# Fitting a helical minibinder to a Pseudoalteromonas HPt domain

This site asks a binder to handle two kinds of chemistry at once. Its helices present leucines and phenylalanines, which favor burial, close to amides and charged groups, which need partners if they are to give up water. The target is an HPt domain-containing protein from Pseudoalteromonas, and the binder is a 73-residue miniprotein that meets it with two helices.

Target sequence: MEIKIDENALVAMKSLLADQFDATLTFCFSEFTRLHGAFLQSLDSQDSEAIRNIHSLKSNAAQFGAITLADTARRIEQGLSQGERQSLQQDIDSLDEVIASSVVQMKQWQQQN

Starting binder: HPLTPRERKEQRLRELRGTRAAADRMAKQFERKLRAAMGAGDIWATGDAIAVVEEFNALYDDTDRQIKAVLAM

In silico complex, binder last:
């Protein structure tokens, strides 16, 4: 699976956050994990909450340049909104690896910049 | 000279207070983006801005909890 990071988004966020960028990025990583877990838990009980959680994951991933993660979350959000849960299982199953790989690449960018 | 425990606590508080202030600033920036999206009738941009504001508010709250924990030590 090819993971893509939008470095321009990271540059922009670093410019805005300055000295607080590193701490904010660490929180962003923890929020990817929290939102993924909340999404999975919501799938068992409430479709509207699952859509809200995956939407938040999509929007925050995009803001920090995790564009493969954002695209994956976008497809899940769209499919859940259309009632197409079975067609989304591959994307849902991939989230753990997509998050982990995105975090690794974002940390690599952070170390180099 | 390594930092004393008191100096490490003070440094941590400065870092946390800086992060809390940045979270507040970023939430306000995205609130402006939210208002612009709402004014334009852009439902998708409105939803995106709401999500980002919520996450910076969560950063604020998380950082605030950490400050209180450090002060209680």
């Amino acid at each position: 699976m090819e993971i893509k990071i939008d470095e321009n988004a990271l540059v922009a966020m670093k410019s805005l956050l300055a000295d607080q960028f590193d701490a904010t990025l660490t929180f962003c990583f923890s929020e990817f994990t929290r939102l993924h877990g909340a999404f999975l838990q919501s799938l068992d009980s409430q479709d509207s909450e699952a859509i809200r959680n995956i939407h938040s994951l999509k929007s925050n991933a995009a803001q920090f340049g995790a564009i493969t993660l954002a695209d994956t979350a976008r497809r899940i959000e769209q499919g859940l909104s259309q009632g197409e849960r079975q067609s989304l299982q591959q994307d849902i199953d991939s989230l753990d690896e997509v998050i982990a790989s995105s975090v690794v690449q974002m940390k690599q960018w952070q170390q180099q910049n | 000279h390594p930092l004393t425990p008191r100096e490490r606590k003070e440094q941590r508080l400065r870092e946390l207070r800086g992060t809390r202030a940045a979270a507040d600033r970023m939430a306000k920036q995205f609130e402006r983006k939210l208002r612009a999206a709402m004014g334009a009738g852009d439902i998708w941009a409105t939803g995106d801005a709401i999500a980002v504001v919520e996450e910076f508010n969560a950063l604020y709250d998380d950082t605030d909890r950490q400050i209180k924990a450090v002060l209680a030590m």

All structures and binding effects described here come from computation, and none has been measured. Each candidate is made from the best design so far, called the parent, and compared with it.

## 1. R25W and F30Y

Both mutations are in binder helix 1, where Arg25 hydrogen-bonds to the backbone of target Leu16 and Phe30 rests against target Gln63. Predicted binding is much weaker, and no reliable bound arrangement emerges. Tryptophan may be unable to reproduce arginine's hydrogen bond, or the tyrosine hydroxyl may fit poorly, but the two effects cannot be separated.

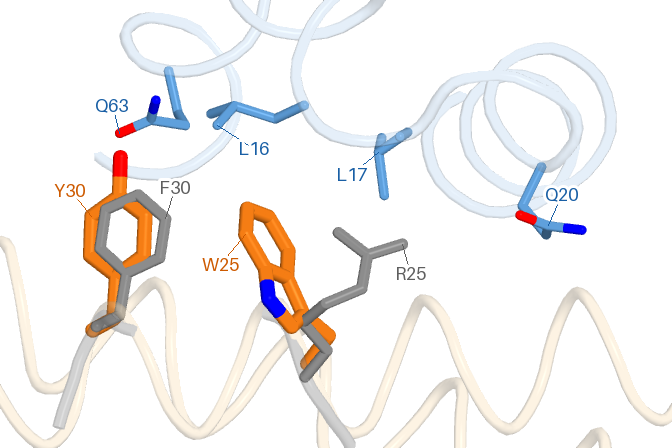
R25W and F30Y overlaid on the parent's pose, with old side chains gray, new ones orange, and target Leu16, Leu17, Gln20 and Gln63 blue. Here and below, any dashes link polar atoms that lie close in one sampled model; some don't hold up in repeat predictions, and the text doesn't count them.

## 2. A58P

Ala58, in binder helix 2, lies against the ring of target Phe27. Proline here is predicted to be severely damaging, and the binder can no longer be placed with confidence. Proline lacks the backbone NH that a helix relies on, so it probably distorts this stretch of the binding surface.

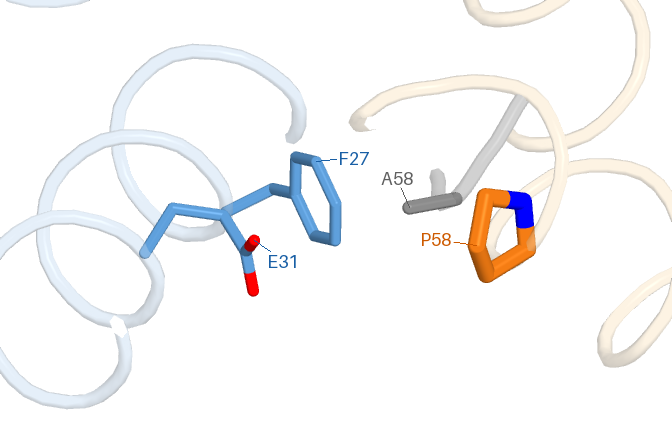
A58P beside target Phe27 and Glu31.

## 3. E55N

Glu55 in binder helix 2 has mixed surroundings. It forms a salt bridge with target Arg34 and touches target Asn60, but also presses against the like-charged target Glu31. Asparagine is predicted to be tolerated, with no clear gain, so the parent stays.

Asn55 keeps the contact with Asn60 and hydrogen-bonds to it. That bond and the relief from repulsion plausibly offset the lost salt bridge.

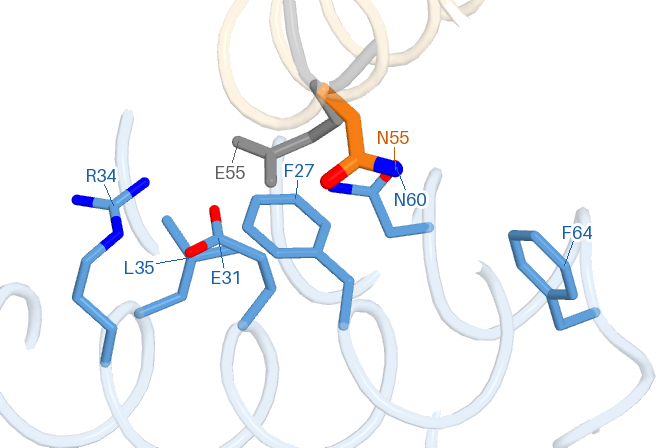
E55N among target Phe27, Glu31, Arg34 and Asn60.

## 4. A22H

The methyl group of Ala22, in binder helix 1, sits against target Gln20. With histidine in its place, the modelled interaction gets much weaker. There is no trustworthy complex to inspect, but a likely explanation is that the helix passes too close to the target to leave room for a ring.

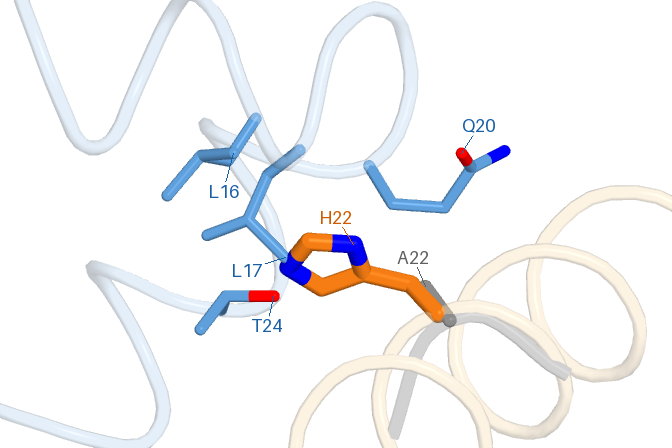
A22H overlaid on the parent's pose near target Leu16, Leu17, Gln20 and Thr24.

## 5. E55A

This mutation trims binder Glu55, which contacts target Glu31, Arg34 and Asn60, to a methyl group. The candidate is expected to be a weaker binder. Ala55 only grazes target Phe27 and Asn60. Since asparagine also removes the charge and is tolerated, the cost here probably comes from giving up the close contact with Asn60 as well.

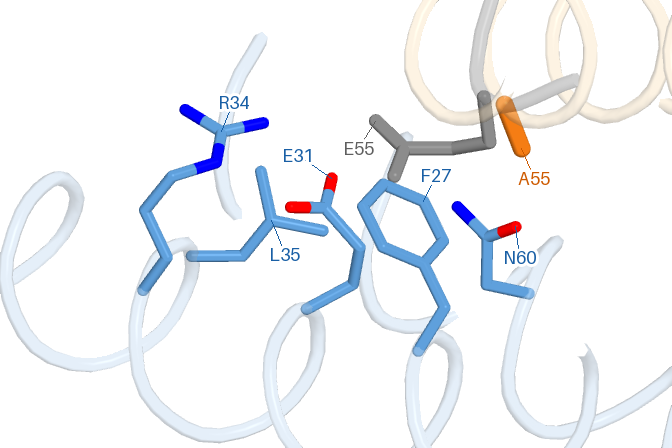
E55A with target Phe27, Glu31, Arg34 and Asn60.

## 6. A58R

Binder Ala58, which touches target Phe27, becomes a long, positively charged arginine. The mutation is predicted to be advantageous, and this candidate becomes the parent.

Arg58 keeps the Phe27 contact and forms a salt bridge with target Glu31. It also lies against target Arg34, a like charge, but the new ion pair and added packing appear to outweigh that repulsion.

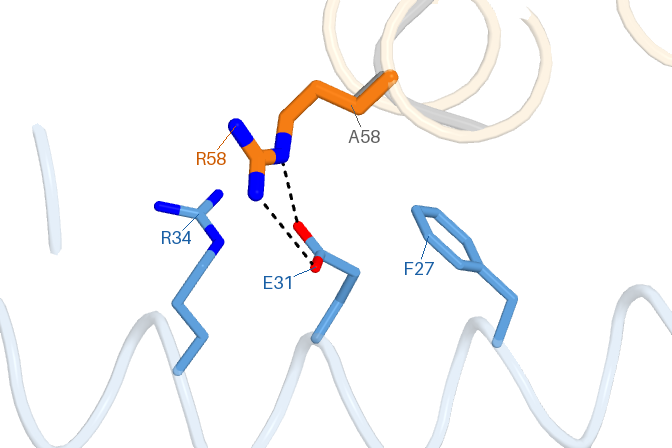
A58R next to target Phe27, Glu31 and Arg34.

## 7. F56A and R58Q

In binder helix 2, Phe56 lightly brushes target Met13, Thr24 and Phe64, while Arg58 pairs with target Glu31 and touches Phe27 and Arg34. Replacing both makes predicted binding much weaker and leaves the binder's placement uncertain.

Glutamine cannot form the salt bridge, and removing the Phe56 ring may leave a cavity or loosen the binder's own fold. Either mutation could be responsible.

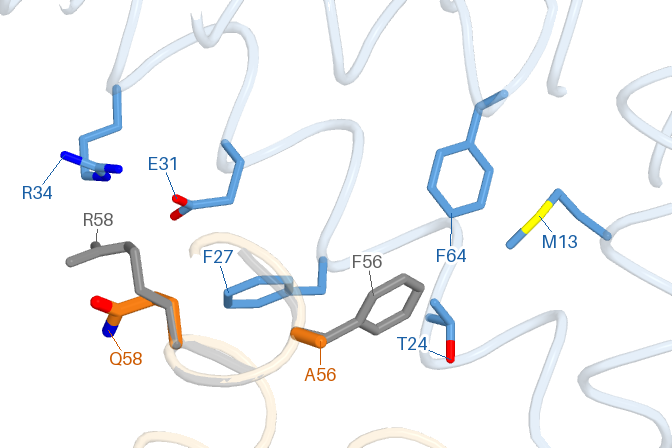
F56A and R58Q overlaid on the parent's pose, with target Met13, Thr24, Phe27, Glu31, Arg34 and Phe64.

## 8. G47L and F56Y

The backbone of Gly47, in binder helix 2, hydrogen-bonds to target His55, and binder Phe56 skims target Met13, Thr24 and Phe64. Together the mutations are predicted to be highly damaging, with no dependable binding mode.

Both add bulk. Leucine could push the backbone away from His55, while tyrosine could bury a hydroxyl without a partner, and this pair does not distinguish those possibilities.

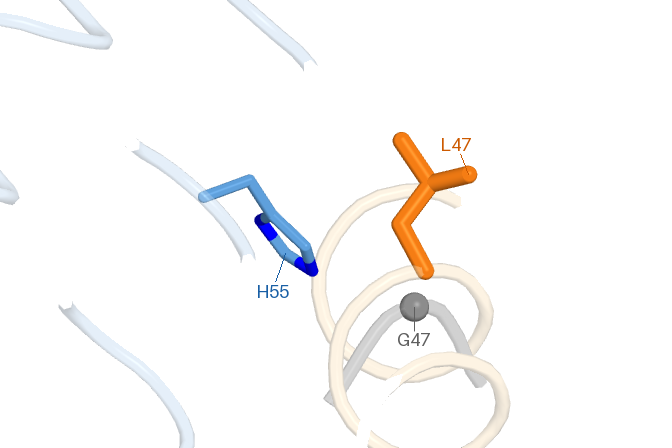
G47L beside target His55.

## 9. D48G and E55N

Asp48 in binder helix 2 makes a salt bridge to target Lys58 and a hydrogen bond to target Ser59. Binder Glu55 meets target Glu31, Arg34 and Asn60. With both replaced, the modelled interaction gets far weaker.

Gly48 scarcely reaches target His55 and Ser59, while Asn55 still rests on Asn60. E55N alone is tolerated in the starting binder, so the loss of Asp48 is the likelier cause, although E55N might behave differently beside binder Arg58.

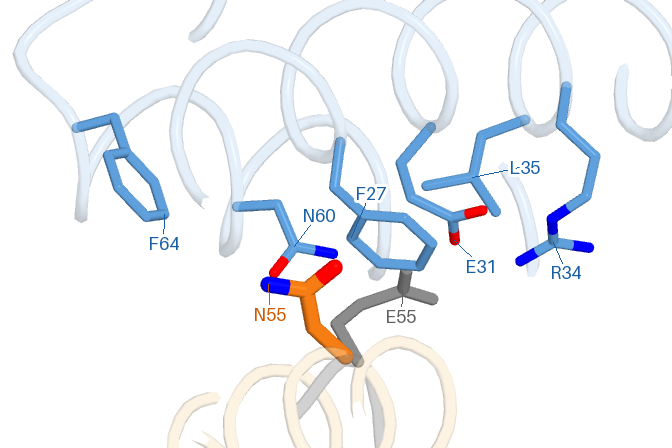
E55N near target Phe27, Glu31, Arg34 and Asn60.

## 10. W44E and V52M

In binder helix 2, Trp44 has no consistent contact with the target, and Val52 touches target Gln63. The double mutant is expected to be a much stronger binder, and both mutations are carried forward.

Met52 spreads across target Ser59, Asn60 and Gln63, while Glu44 just reaches target Lys58. Binder Arg58 and Asp62 lose their contacts with target Phe27. Flexible methionine may fill the interface better than valine, and glutamate may add attraction toward the lysine, but neither is tested alone.

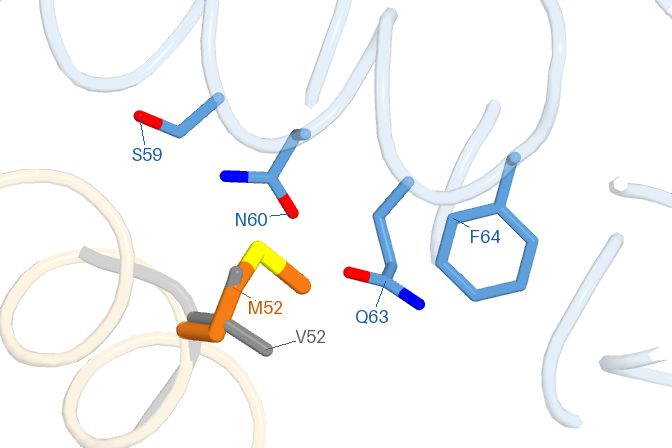
V52M with target Ser59, Asn60, Gln63 and Phe64.

## 11. T19K and D48I

Thr19 in binder helix 1 makes only glancing contact with target Gln20 and Ala23, whereas binder Asp48 bonds to target Lys58 and Ser59. Predicted binding is far weaker, and no convincing complex forms in the model.

Isoleucine can make neither of aspartate's polar interactions, which fits the result of candidate 9. The new binder lysine may also contribute.

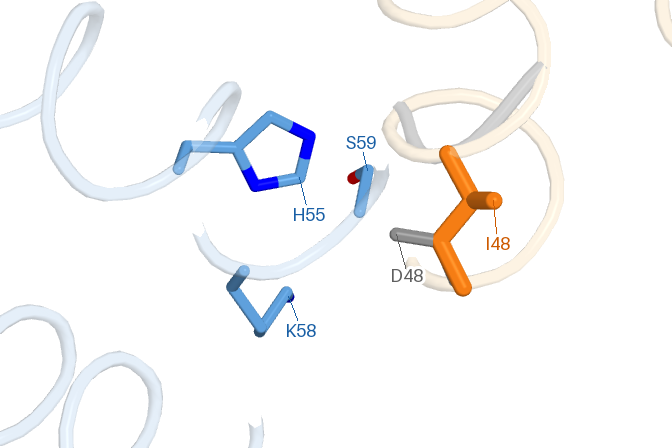
D48I overlaid on the parent's pose by target His55, Lys58 and Ser59.

## 12. G18N

Gly18 in binder helix 1 is only just in reach of target Gln20. Asparagine leaves predicted binding essentially unchanged and is not kept. Asn18 settles against Gln20, and binder Arg58 and Asp62 regain contact with target Phe27. The contacts alone do not explain why these additions bring no benefit.

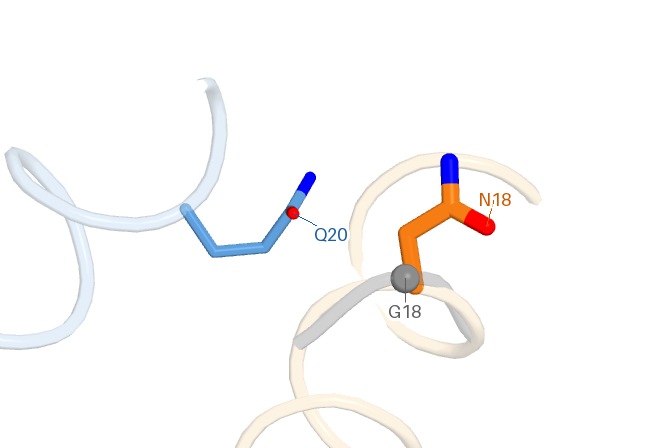
G18N beside target Gln20.

## 13. L59P

Leu59 in binder helix 2 nestles against target Thr24 and Phe27. The proline variant is expected to be a far weaker binder, and its position on the target is unresolved. The mutation probably costs twice, removing a hydrophobic contact and disrupting the helix, as proline is suspected of doing at neighboring position 58.

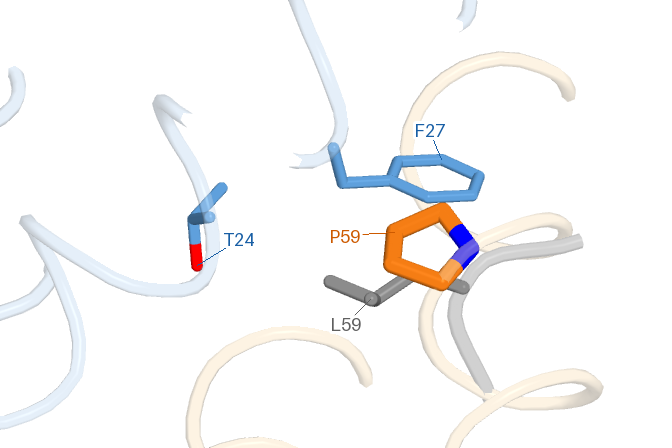
L59P overlaid on the parent's pose with target Thr24 and Phe27.

## 14. A21R

Ala21 in binder helix 1 makes no lasting contact with the target. Arginine is predicted to be tolerated without a clear advantage, so the parent is retained. Arg21 finds no steady partner either, which suggests that its extra length and charge are accommodated away from the interface.

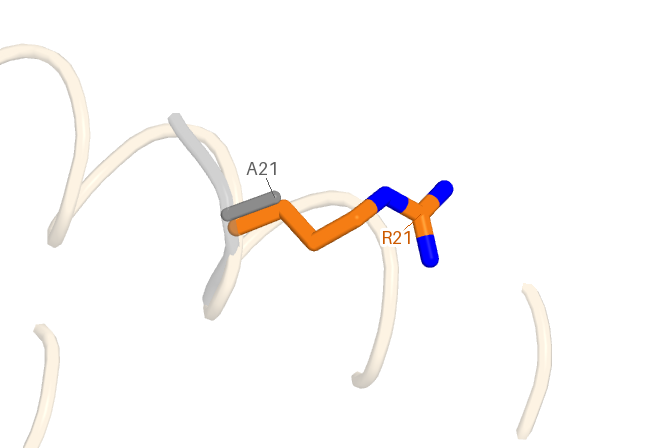
A21R, with no target residue near enough to be drawn.

## 15. E44W and M52A

Binder Glu44, in faint contact with target Lys58, returns to tryptophan, and binder Met52, which covers target Ser59, Asn60 and Gln63, becomes alanine. The modelled interaction gets much weaker.

Trp44 grazes target Lys58 and Glu77, and Ala52 hardly reaches Gln63. Binder Arg58 gains packing against target Phe27 and Glu31, as does binder Asp62 against Phe27, without making up the difference. Lost methionine packing is a plausible cause, though positions 44 and 52 again change together.

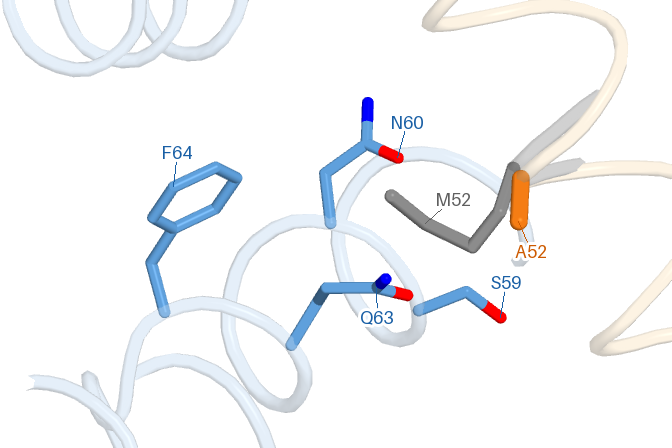
M52A facing target Ser59, Asn60, Gln63 and Phe64.

## 16. E55D

Binder Glu55 lies against target Glu31 and Asn60 and pairs with target Arg34. Aspartate carries the same charge on a chain one carbon shorter. This small change is predicted to be very damaging.

Asp55 loses the salt bridge and the packing but remains close to Glu31. It apparently pays for the repulsion without reaching the partners that compensate for it.

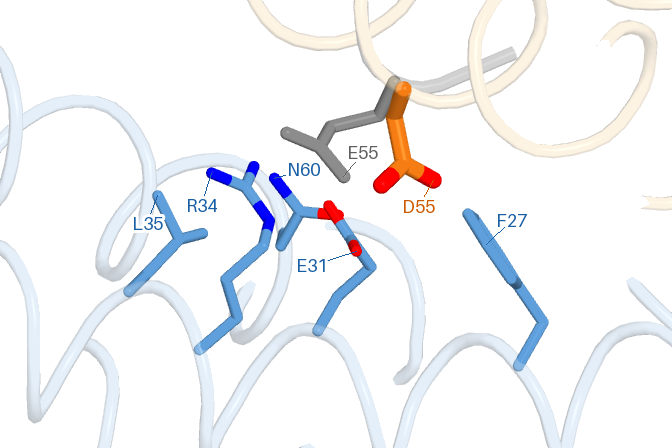
E55D among target Phe27, Glu31, Arg34 and Asn60.

## 17. A22L and R58A

Binder Ala22 abuts target Gln20, and binder Arg58 bridges to target Glu31 while lying alongside target Arg34. With both mutated, predicted binding is much weaker and the bound geometry cannot be trusted.

R58A removes the salt bridge gained in candidate 6, and leucine may crowd position 22, as histidine seems to. Their separate shares are unknown.

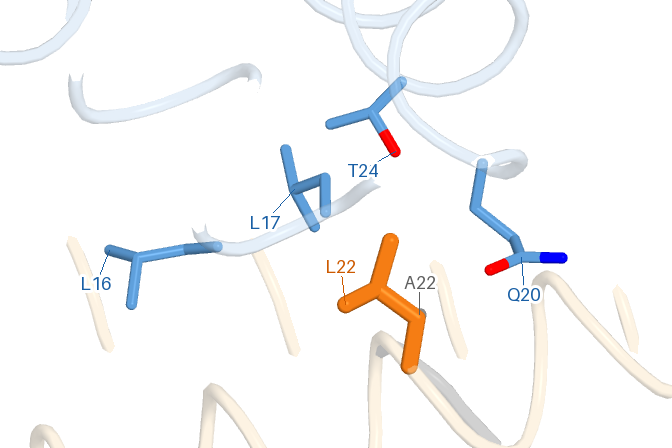
A22L overlaid on the parent's pose near target Leu16, Leu17, Gln20 and Thr24.

## 18. A22Y

Here the only mutation puts tyrosine in place of binder Ala22, against target Gln20. The candidate is expected to be a much weaker binder, and it finds no well-defined fit. Taken with the histidine and leucine candidates, this suggests that the position has little room beyond a methyl group.

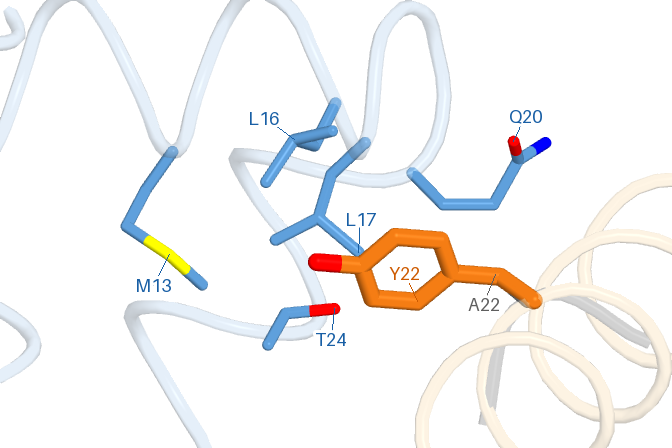
A22Y overlaid on the parent's pose with target Met13, Leu16, Leu17, Gln20 and Thr24.

## 19. E55F

An uncharged aromatic ring replaces binder Glu55, which pairs with target Arg34 and contacts target Glu31 and Asn60. The modelled interaction gets stronger, and the mutation is kept.

Phe55 fits against target Thr24, Phe27, Cys28, Glu31, Asn60 and Phe64. Binder Arg58 and Asp62 return to Phe27, and Arg58 also packs against Glu31, while binder Met52 lets go of target Ser59 and Asn60. Filling this partly hydrophobic recess and removing the repulsion from Glu31 probably repay the lost salt bridge.

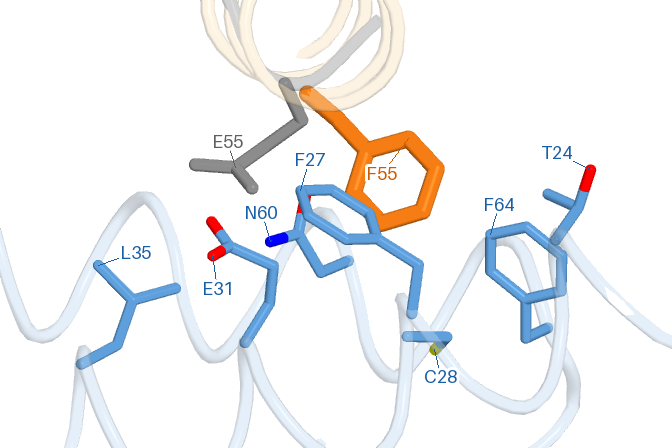
E55F surrounded by target Thr24, Phe27, Cys28, Glu31, Asn60 and Phe64.

## What this target wants from a binder

Candidate 19 is the best design overall. It carries W44E, V52M, E55F and A58R, and its predicted binding is much stronger than that of the starting binder, with a confidently modelled interface.

Final binder: HPLTPRERKEQRLRELRGTRAAADRMAKQFERKLRAAMGAGDIEATGDAIAMVEFFNRLYDDTDRQIKAVLAM

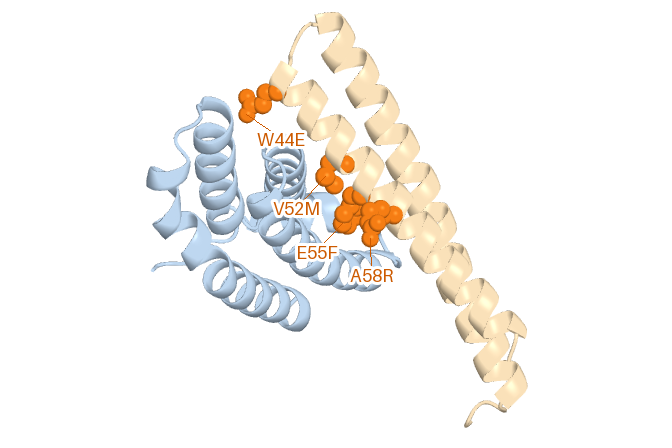
The whole final complex, with the target pale blue, the binder pale orange and the side chains that differ from the start shown as orange spheres.

The predictions favor hydrophobic packing by binder helix 2 around target Thr24 and Phe27, supplied by Phe55, Phe56 and Leu59, with binder Asp62 also touching the Phe27 ring. At position 55, making contact seems to matter more than keeping a charge: phenylalanine does best, glutamate and asparagine are comparable, alanine is worse and aspartate is much worse. Binder Met52, against target Gln63, is favored together with Glu44, though their individual contributions are unresolved.

Around that center, the models favor matched polar groups. Binder Arg58 pairs with target Glu31, binder Asp48 engages target Lys58 and Ser59, and the backbone of binder Gly47 meets target His55. Helix 1 does best with a small residue, Ala22, against target Gln20, while its Arg25, Met26 and Phe30 cover target Leu16, Leu17 and Gln63. Support for keeping Arg25, Phe30, Gly47, Asp48 and Phe56 comes only from paired mutations, and Met26 is never varied.

The predictions argue against bulk at binder position 22, proline at 58 or 59, a short acid beside target Glu31, and removal of the Asp48 carboxylate. Binder positions 18 and 21 accept the substitutions tried, with no expected gain in binding.